# Substitutions in a nanobody against a Bacteroidota transcriptional regulator

The starting design is a 115-residue nanobody with no settled place on its target: the prediction cannot position it with confidence. The target is a transcriptional regulator from an unclassified Bacteroidota bacterium, or possibly one domain of that protein.

Target sequence: MEDTQQEVEFSGPYESAFDVLEDPDRTANLKVRSKLMRRLDDYLREEGLTQEEAADRLNVPQSRISFLVNGKISKFTIDYLLNMCTRAGIEVDVTFRGSRAADPPQ

Starting nanobody: QVQLQESGGGLVQAGGSLRLSCAVSGISVYMRFNYWYRQAPGKQRELVAIILDDGTTYYADSAKGRFTISRDNTKNTVYLQMDNLKPEDTAVYYCNAQRFDTQYWGQGTQVTVSS

Predicted complex (target, then binder):
């Protein structure tokens, strides 16, 4: 039997904590980085890798593994994270939620 | 395993100040996103302040100029300094820490501002 914390509703226009920045370009970028970082962190735990082993496998300095496991989003670009995913054998697919845009490009 | 505990709430007269603390365990506050939210009776929880992993801060319009979010990495603690308090600031204040896209919540501390 598991005690599940009740989800908290938020008032206002913000669906994500990143949305409070009121910078849509930065927010979209941070959301993608956080998802990639979470997937890579899950990979490291699933594989049981030490940070040294992860650095070797992903061909990055060990400091980058330390930044990853500590959630240091500002230390990464999307490009850097995608390269790490490729080296881990993680296939990244991009999907889109339904756009609310009234005028999609034709 | 991640735990957040707020403290420092209480009763204060309008125009007064309080400093809220959020003791964090299970993750480091260093270079992470940390948040303060509040929830007044019968209202939805709303964002008050955020501190980014690089130390940049942002504030809701209602808090700008009066509240200051900060953190102390050696104590693994996040603070909200609240100055020039108003009755509409009366709420339960919650701290939040974010690791990747996962958020962790504290239990909240009551702030009551009398007119």
């Amino acid at each position: 039997m598991e005690d599940t914390q009740q989800e908290v509703e938020f008032s206002g226009p913000y669906e994500s904590a990143f949305d409070v920045l009121e910078d849509p370009d930065r927010t979209a970028n941070l959301k993608v980085r956080s998802k990639l970082m979470r997937r890579l962190d899950d990979y490291l735990r699933e594989e049981g890798l030490t940070q040294e082993e992860a650095a070797d496998r992903l061909n990055v300095p060990q400091s980058r593994i330390s930044f990853l496991v500590n959630g240091k989003i500002s230390k990464f670009t999307i490009d850097y994270l995608l390269n790490m995913c490729t080296r881990a054998g993680i296939e990244v697919d991009v999907t889109f939620r339904g756009s609310r845009a009234a005028d999609p490009p034709q | 395993q991640v735990q957040l505990q707020e403290s420092g709430g209480g009763l204060v007269q309008a125009g007064g100040s309080l400093r809220l603390s959020c003791a964090v365990s299970g993750i480091s506050v260093y270079m992470r996103f940390n948040y303060w939210y509040r929830q007044a009776p019968g209202k939805q929880r709303e964002l008050v302040a955020i501190i980014l992993d690089d130390g940049t801060t942002y504030y809701a319009d209602s808090a700008k100029g009066r509240f200051t979010i900060s953190r102390d990495n050696t104590k693994n603690t996040v603070y909200l300094q609240m100055d020039n308090l108003k009755p509409e600031d009366t709420a339960v204040y919650y701290c939040n820490a974010q690791r990747f896209d996962t958020q962790y919540w504290g239990q909240g501390t009551q702030v009551t501002v009398s007119s």

All structures and outcomes here are computed, not measured, and each effect comes from comparing how predicted interfaces score. Each variant is built on and compared with the reference, the best design so far. Residues are numbered sequentially along each chain, not by an antibody scheme, and CDR1, CDR2 and CDR3 are the nanobody's variable loops.

## F33K and R99H

What happens when Phe33 in CDR1 becomes lysine and Arg99 in CDR3 becomes histidine? Predicted binding is reduced. The variant adds a positive charge to one loop and largely removes one from another. Neither it nor the reference docks convincingly, so no contact explains the result.

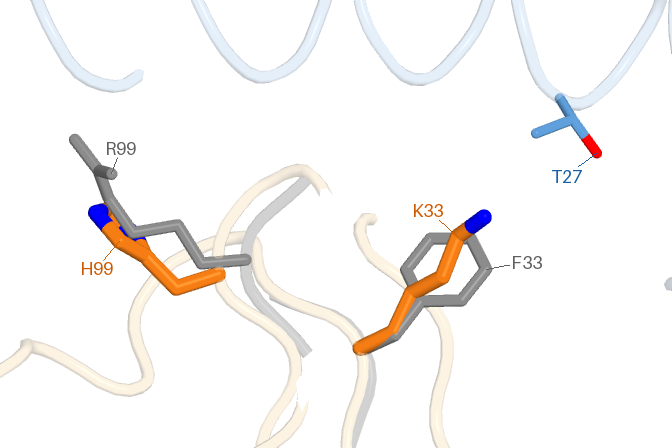
F33K and R99H near target Thr27, with the old binder laid onto the new pose; close-ups show old side chains in gray, new ones in orange and target residues in blue. Throughout, dashed lines are the polar contacts of just the one model drawn; the text counts only contacts that most of the models share.

## Y58N and F100P

How does the nanobody fare with asparagine for Tyr58 in CDR2 and proline for Phe100 in CDR3? It is predicted to bind worse. Two aromatic rings go, and proline restricts the backbone, but the placement is too uncertain to tell which change matters.

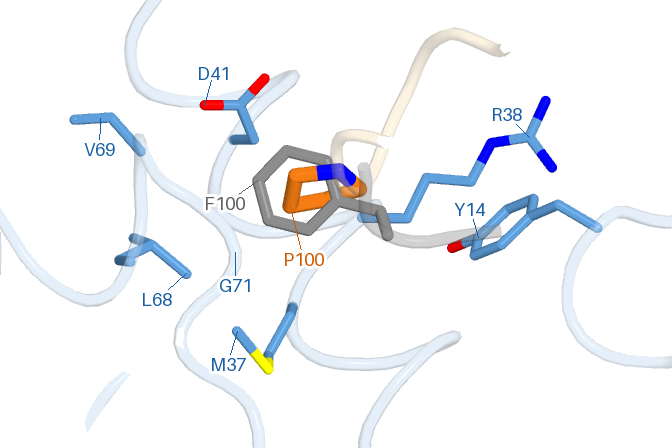
F100P with target residues including Met37, Arg38 and Asp41.

## Y30E and D53M

What if CDR1 gains an acid at position 30 while CDR2 trades its Asp53 for methionine? Predicted affinity decreases. In effect, a negative charge moves between loops, with no dependable picture of the complex before or after.

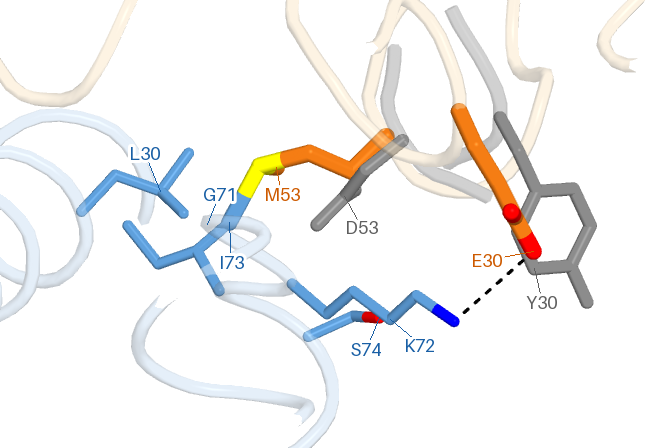
D53M and Y30E with target Leu30 and Gly71 through Ser74.

## L52Q and D53W

What comes of placing glutamine and tryptophan side by side in CDR2? The variant is inferior by the score. Position 52 turns polar and position 53 becomes much bulkier, but their effects cannot be separated, and the pose remains unresolved.

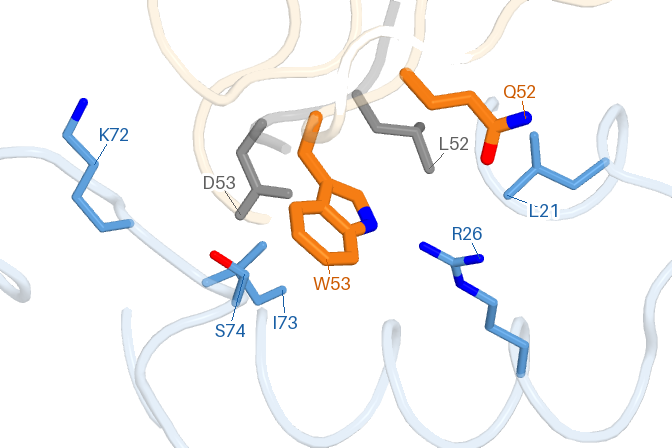
D53W and L52Q with target residues including Arg26, Lys72 and Ser74.

## D101A

What is the effect of trimming Asp101 in CDR3 to alanine? Predicted binding is reduced. This single substitution suggests that the aspartate is useful, though no target partner can be reliably assigned to it.

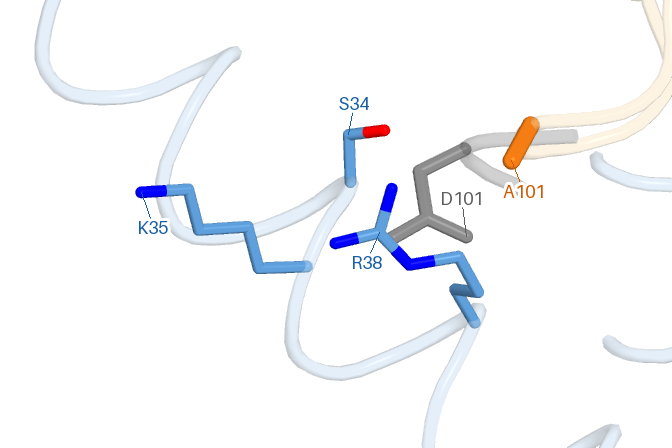
D101A with target Ser34, Lys35 and Arg38.

## F33L and R99T

How do leucine at CDR1 position 33 and threonine at CDR3 position 99 compare with the originals? The pair is predicted to bind worse. Leucine keeps position 33 hydrophobic, while threonine removes a long, charged side chain. With docking still uncertain, the cause is unknown.

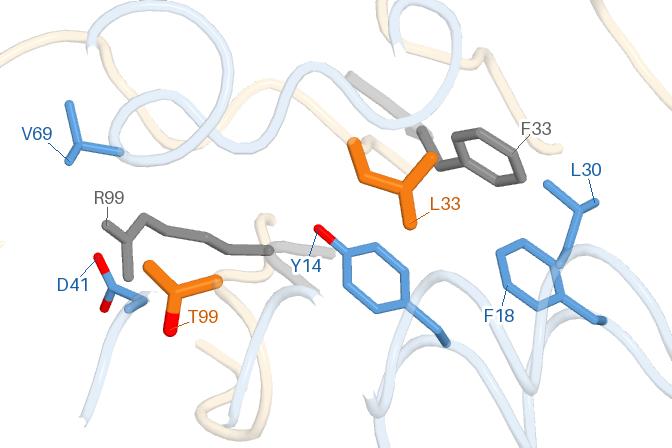
F33L and R99T with target residues including Phe18, Asp41 and Val69.

## F100S

What does a small, polar serine do in place of Phe100 in CDR3? Predicted affinity decreases. The loss of a large hydrophobic surface is a plausible reason, but there are no trustworthy contacts to confirm it.

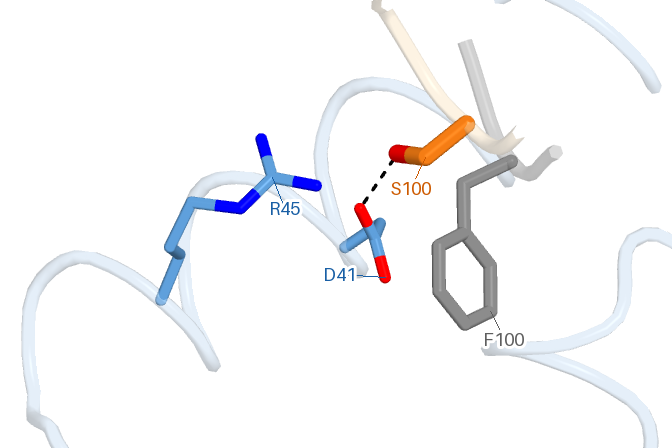
F100S near target Asp41 and Arg45, with the old binder laid onto the new pose.

## Y30K and Y35S

What follows when two CDR1 tyrosines become lysine and serine? This variant scores as inferior. Both rings disappear and a positive charge arrives, while the nanobody still finds no definite site. The starting design remains the reference.

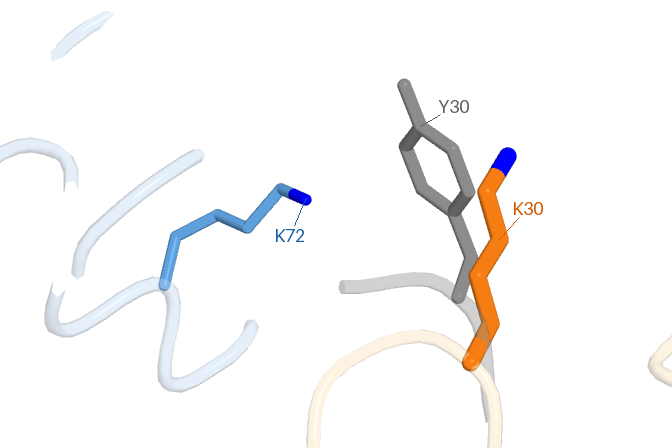
Y30K beside target Lys72.

## L52E

What happens when Leu52 in CDR2 becomes glutamate? Predicted binding is improved. The nanobody, which could not be placed with leucine here, now adopts a defined pose in which Glu52 forms a salt bridge with Arg26 on a target helix.

Leucine offers an arginine no complementary charge, whereas glutamate carries a carboxylate on a flexible arm. This pairing probably helps fix the nanobody's orientation. L52E is carried forward in the new reference.

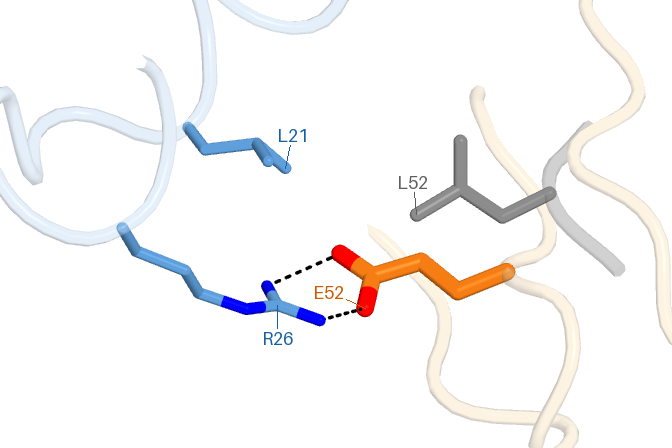
L52E with target Leu21 and Arg26.

## Q98L and R99N

How does CDR3 respond to leucine for Gln98 and asparagine for Arg99? Predicted affinity increases greatly. Gln98 rests against Phe18 in a target loop, and Leu98 covers both Phe18 and the neighboring Ala17. Arg99 has a salt bridge with target Asp41, whereas Asn99 makes no lasting contact. Elsewhere, the nanobody's Tyr35 gains a hydrogen bond to the backbone of target Ala17.

Leucine plausibly suits this nonpolar patch better than a polar amide does, and the variant comes out ahead even with a salt bridge gone. Because the substitutions arrive together, neither can take the credit alone. Both enter the reference.

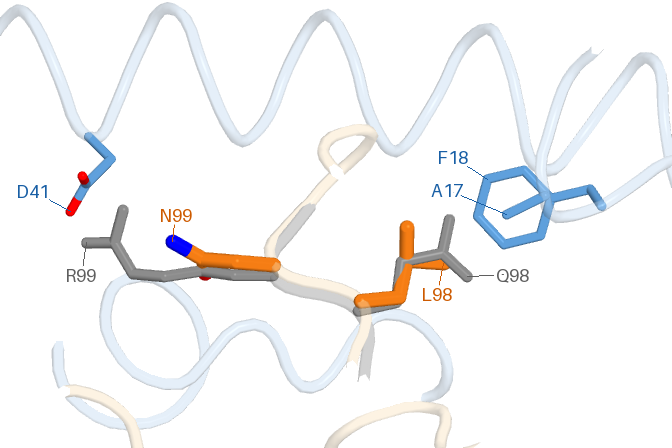
Q98L and R99N with target Ala17, Phe18 and Asp41.

## E52R

What if the charge at CDR2 position 52 is reversed? The variant is predicted to bind far worse. Glu52 pairs with target Arg26, but with Arg52 the nanobody can no longer be docked reliably. Repulsion between two arginines is a likely cause. Together with the leucine comparison, this points to a preference for negative charge here.

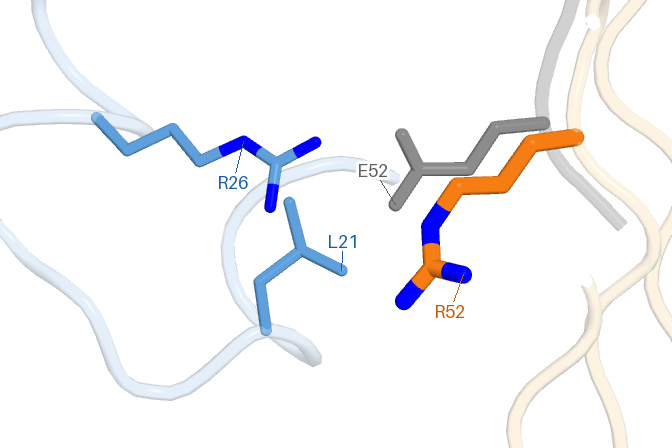
E52R with target Leu21 and Arg26.

## M31N and F33D

What is the result of putting asparagine and aspartate at CDR1 positions 31 and 33? Predicted binding is sharply reduced. In the reference, Met31 lies against target Phe67 and Lys72, and Phe33 against target Phe18. The variant has no well-defined pose.

Shorter, polar side chains are probably poor partners for those aromatic rings, and burying an aspartate is usually costly. How the loss divides between the two substitutions is unknown.

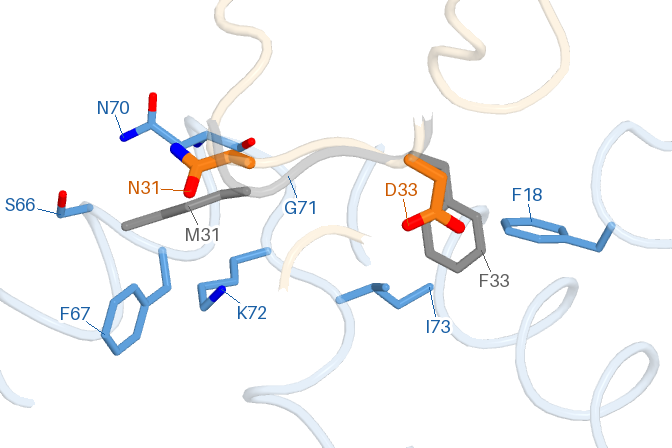
M31N and F33D with target residues including Phe18, Phe67 and Lys72, the variant laid onto the earlier design's pose.

## Y30L and Y58I

What happens when Tyr30 in CDR1 and Tyr58 in CDR2 become leucine and isoleucine? The variant is superior by the score. Tyr30 only grazes target Asn70, and Leu30 has no persistent partner. Tyr58 makes no regular contact, while Ile58 just brushes target Leu21.

Isoleucine is a reasonable neighbor for a leucine, but such faint contacts do not really explain the gain. Both substitutions are kept in the new reference.

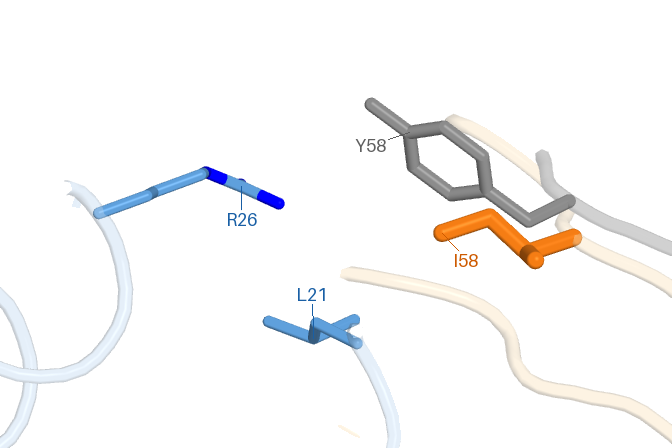
Y58I with target Leu21 and Arg26.

## F100S

How does serine at CDR3 position 100 fare in the present reference? Predicted affinity decreases steeply. Phe100 nestles against the target's helical Met37, Arg38 and Asp41, and against Gly71 in a loop. With Ser100, the placement becomes uncertain.

A phenyl ring can cover methionine and the carbon stems of charged side chains, while serine is too small to do so. This suggests that the ring is an anchor, consistent with the same substitution's result in the starting design.

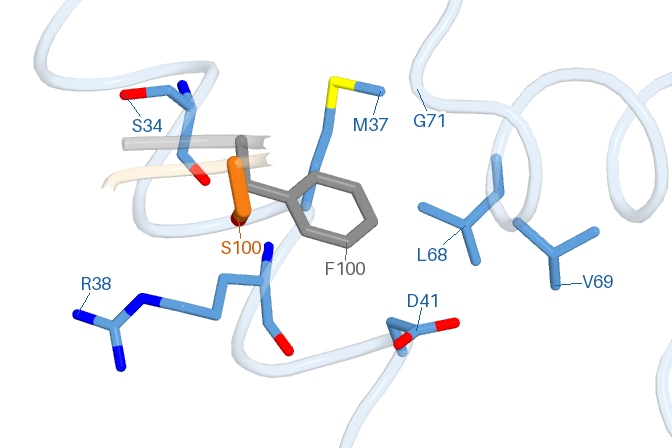
F100S with target residues including Met37, Arg38, Asp41 and Gly71, the variant laid onto the earlier design's pose.

## F100S and D101A

What if that serine is combined with alanine at the next CDR3 position? The combination is far inferior by the score. Besides the packing of Phe100, the reference has salt bridges from Asp101 to target Lys35 and Arg38. Alanine cannot form these, and the variant has no credible pose.

F100S alone already causes a large drop, so the share due to D101A is unclear. Those basic partners do offer a possible reason for its earlier result in the starting design.

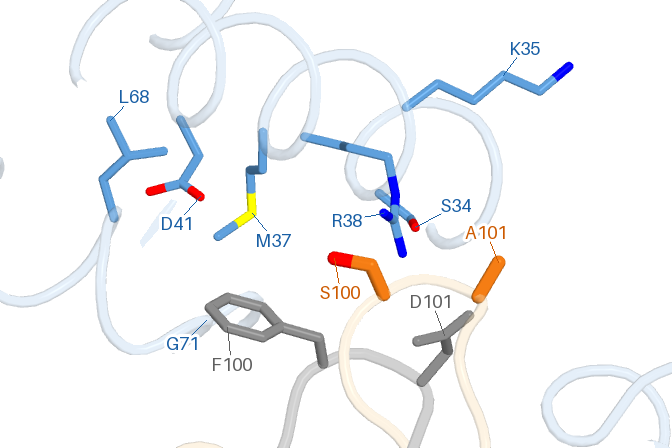
F100S and D101A with target residues including Lys35, Met37 and Arg38.

## L30S and F100S

What do serines at both CDR1 position 30 and CDR3 position 100 produce? Predicted binding is greatly reduced. Leu30 has no stable contact, and Ser30 merely skims target Lys72. Ser100 makes a backbone hydrogen bond to target Ser34, but the ring's packing against Met37, Arg38, Asp41 and Gly71 is gone.

The nanobody also loses the hydrogen bond from its Arg32 to the backbone of target Val69, and the salt bridge from its Asp101 to target Lys35. One new hydrogen bond apparently cannot make up for all this.

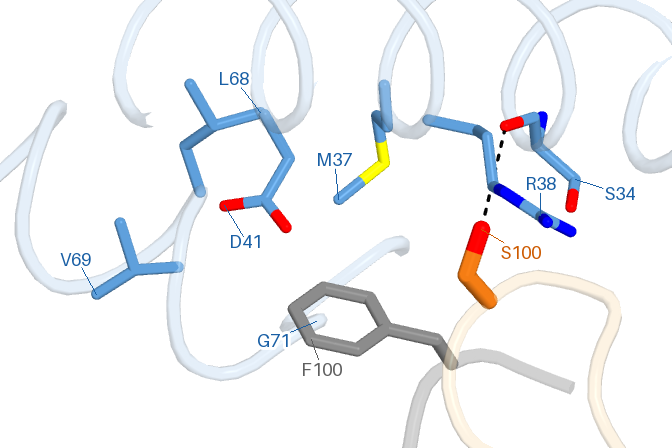
F100S with target residues including Ser34, Met37 and Arg38.

## Y35H and D53Y

How does the design respond to histidine for Tyr35 in CDR1 and tyrosine for Asp53 in CDR2? It is predicted to bind much worse. In the reference, Tyr35 hydrogen-bonds to the backbone of target Ala17 and presses against Ala17 and Val20. Asp53 sits against target Lys72 and Ser74. Its backbone hydrogen-bonds to Lys72, and it makes further hydrogen bonds to Ser74 and to the backbone of Ile73 and Ser74.

The variant cannot be positioned with confidence. Histidine may be too short to replace the tyrosine hydroxyl, and a bulky ring is unlikely to reproduce aspartate's compact network. Either change could be responsible.

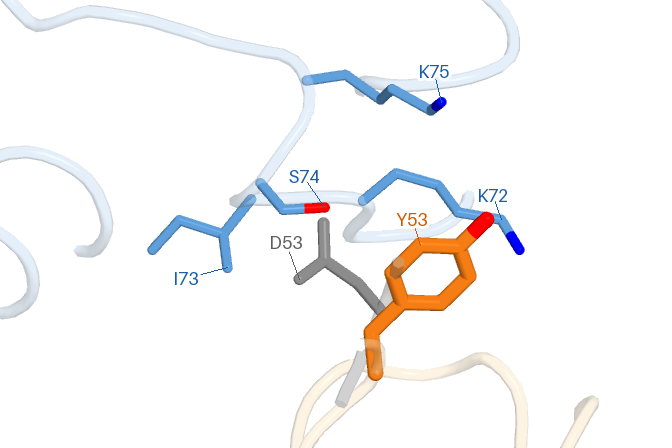
D53Y with target Lys72, Ile73, Ser74 and Lys75.

## L98A and Q103R

What happens in CDR3 when Leu98 shrinks to alanine and Gln103 becomes arginine? Predicted affinity decreases markedly. Leu98 covers target Ala17 and Phe18, whereas Ala98 only just reaches Ala17. Position 103 leans on Ala17 as either glutamine or arginine.

The nanobody's Asp101 gains a backbone hydrogen bond to target Ser34 but loses its salt bridge to Lys35, and its Arg32 loses the bond to the target's Val69 backbone. Thinner hydrophobic packing at position 98 is a plausible cause, although Q103R may contribute.

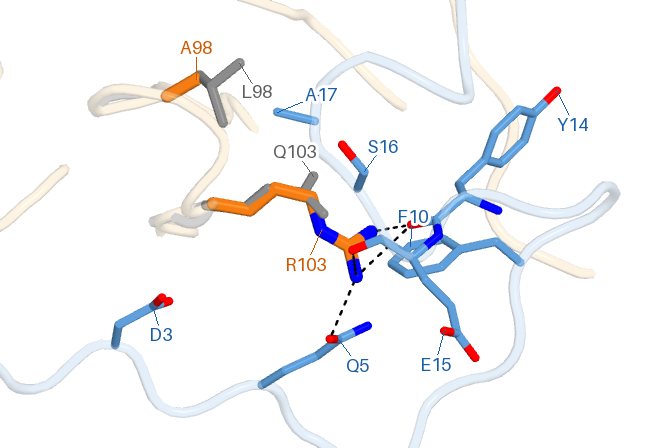
Q103R and L98A with target residues including Glu15, Ser16 and Ala17, the old binder laid onto the new pose.

## The final design

The best design overall carries Y30L, L52E, Y58I, Q98L and R99N. It is predicted to bind far better than the starting nanobody, and its modelled interface is moderately confident.

Final nanobody: QVQLQESGGGLVQAGGSLRLSCAVSGISVLMRFNYWYRQAPGKQRELVAIIEDDGTTIYADSAKGRFTISRDNTKNTVYLQMDNLKPEDTAVYYCNALNFDTQYWGQGTQVTVSS

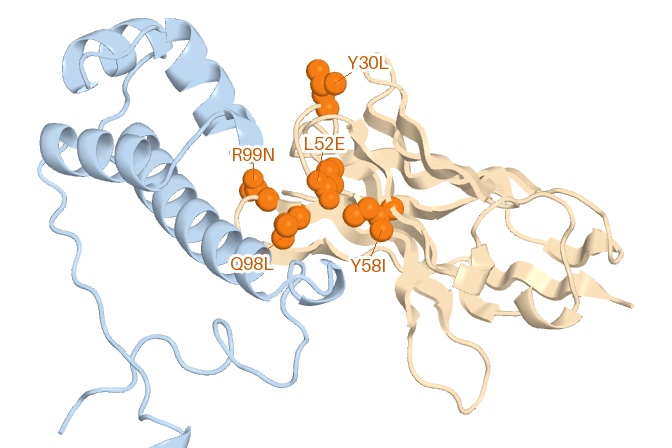
The whole final complex, with the target in pale blue, the binder in pale orange and side chains that differ from the start as orange spheres.

## What this target wants from a binder

The predictions favor acids opposite the target's basic residues: Glu52 facing Arg26, and Asp101 facing Lys35 and Arg38. They also favor a large hydrophobic side chain at binder position 100, where phenylalanine meets target Met37, Arg38, Asp41 and Gly71. Single substitutions support all three positions, although Asp101 is isolated only in the starting design.

Paired substitutions suggest keeping nonpolar cover elsewhere, with Leu98 and Phe33 on target Phe18, and Met31 on target Phe67 and Lys72. They also support retaining Tyr35 and Asp53, which hydrogen-bond to the target backbone at Ala17 and at Ile73 and Ser74, respectively. The binder's Arg32 bonds to the backbone of target Val69 and Asn70, and its framework Leu47 rests on target Val20, but neither is varied here.

Binder positions 30, 58 and 99 make little contact in the final design, and the salt bridge to target Asp41 appears dispensable. The predictions weigh against a positive charge at binder position 52, serine at 100 and alanine at 101. Less certainly, they disfavor polar side chains at 31 and 33, bulk at 53 and a very small residue at 98.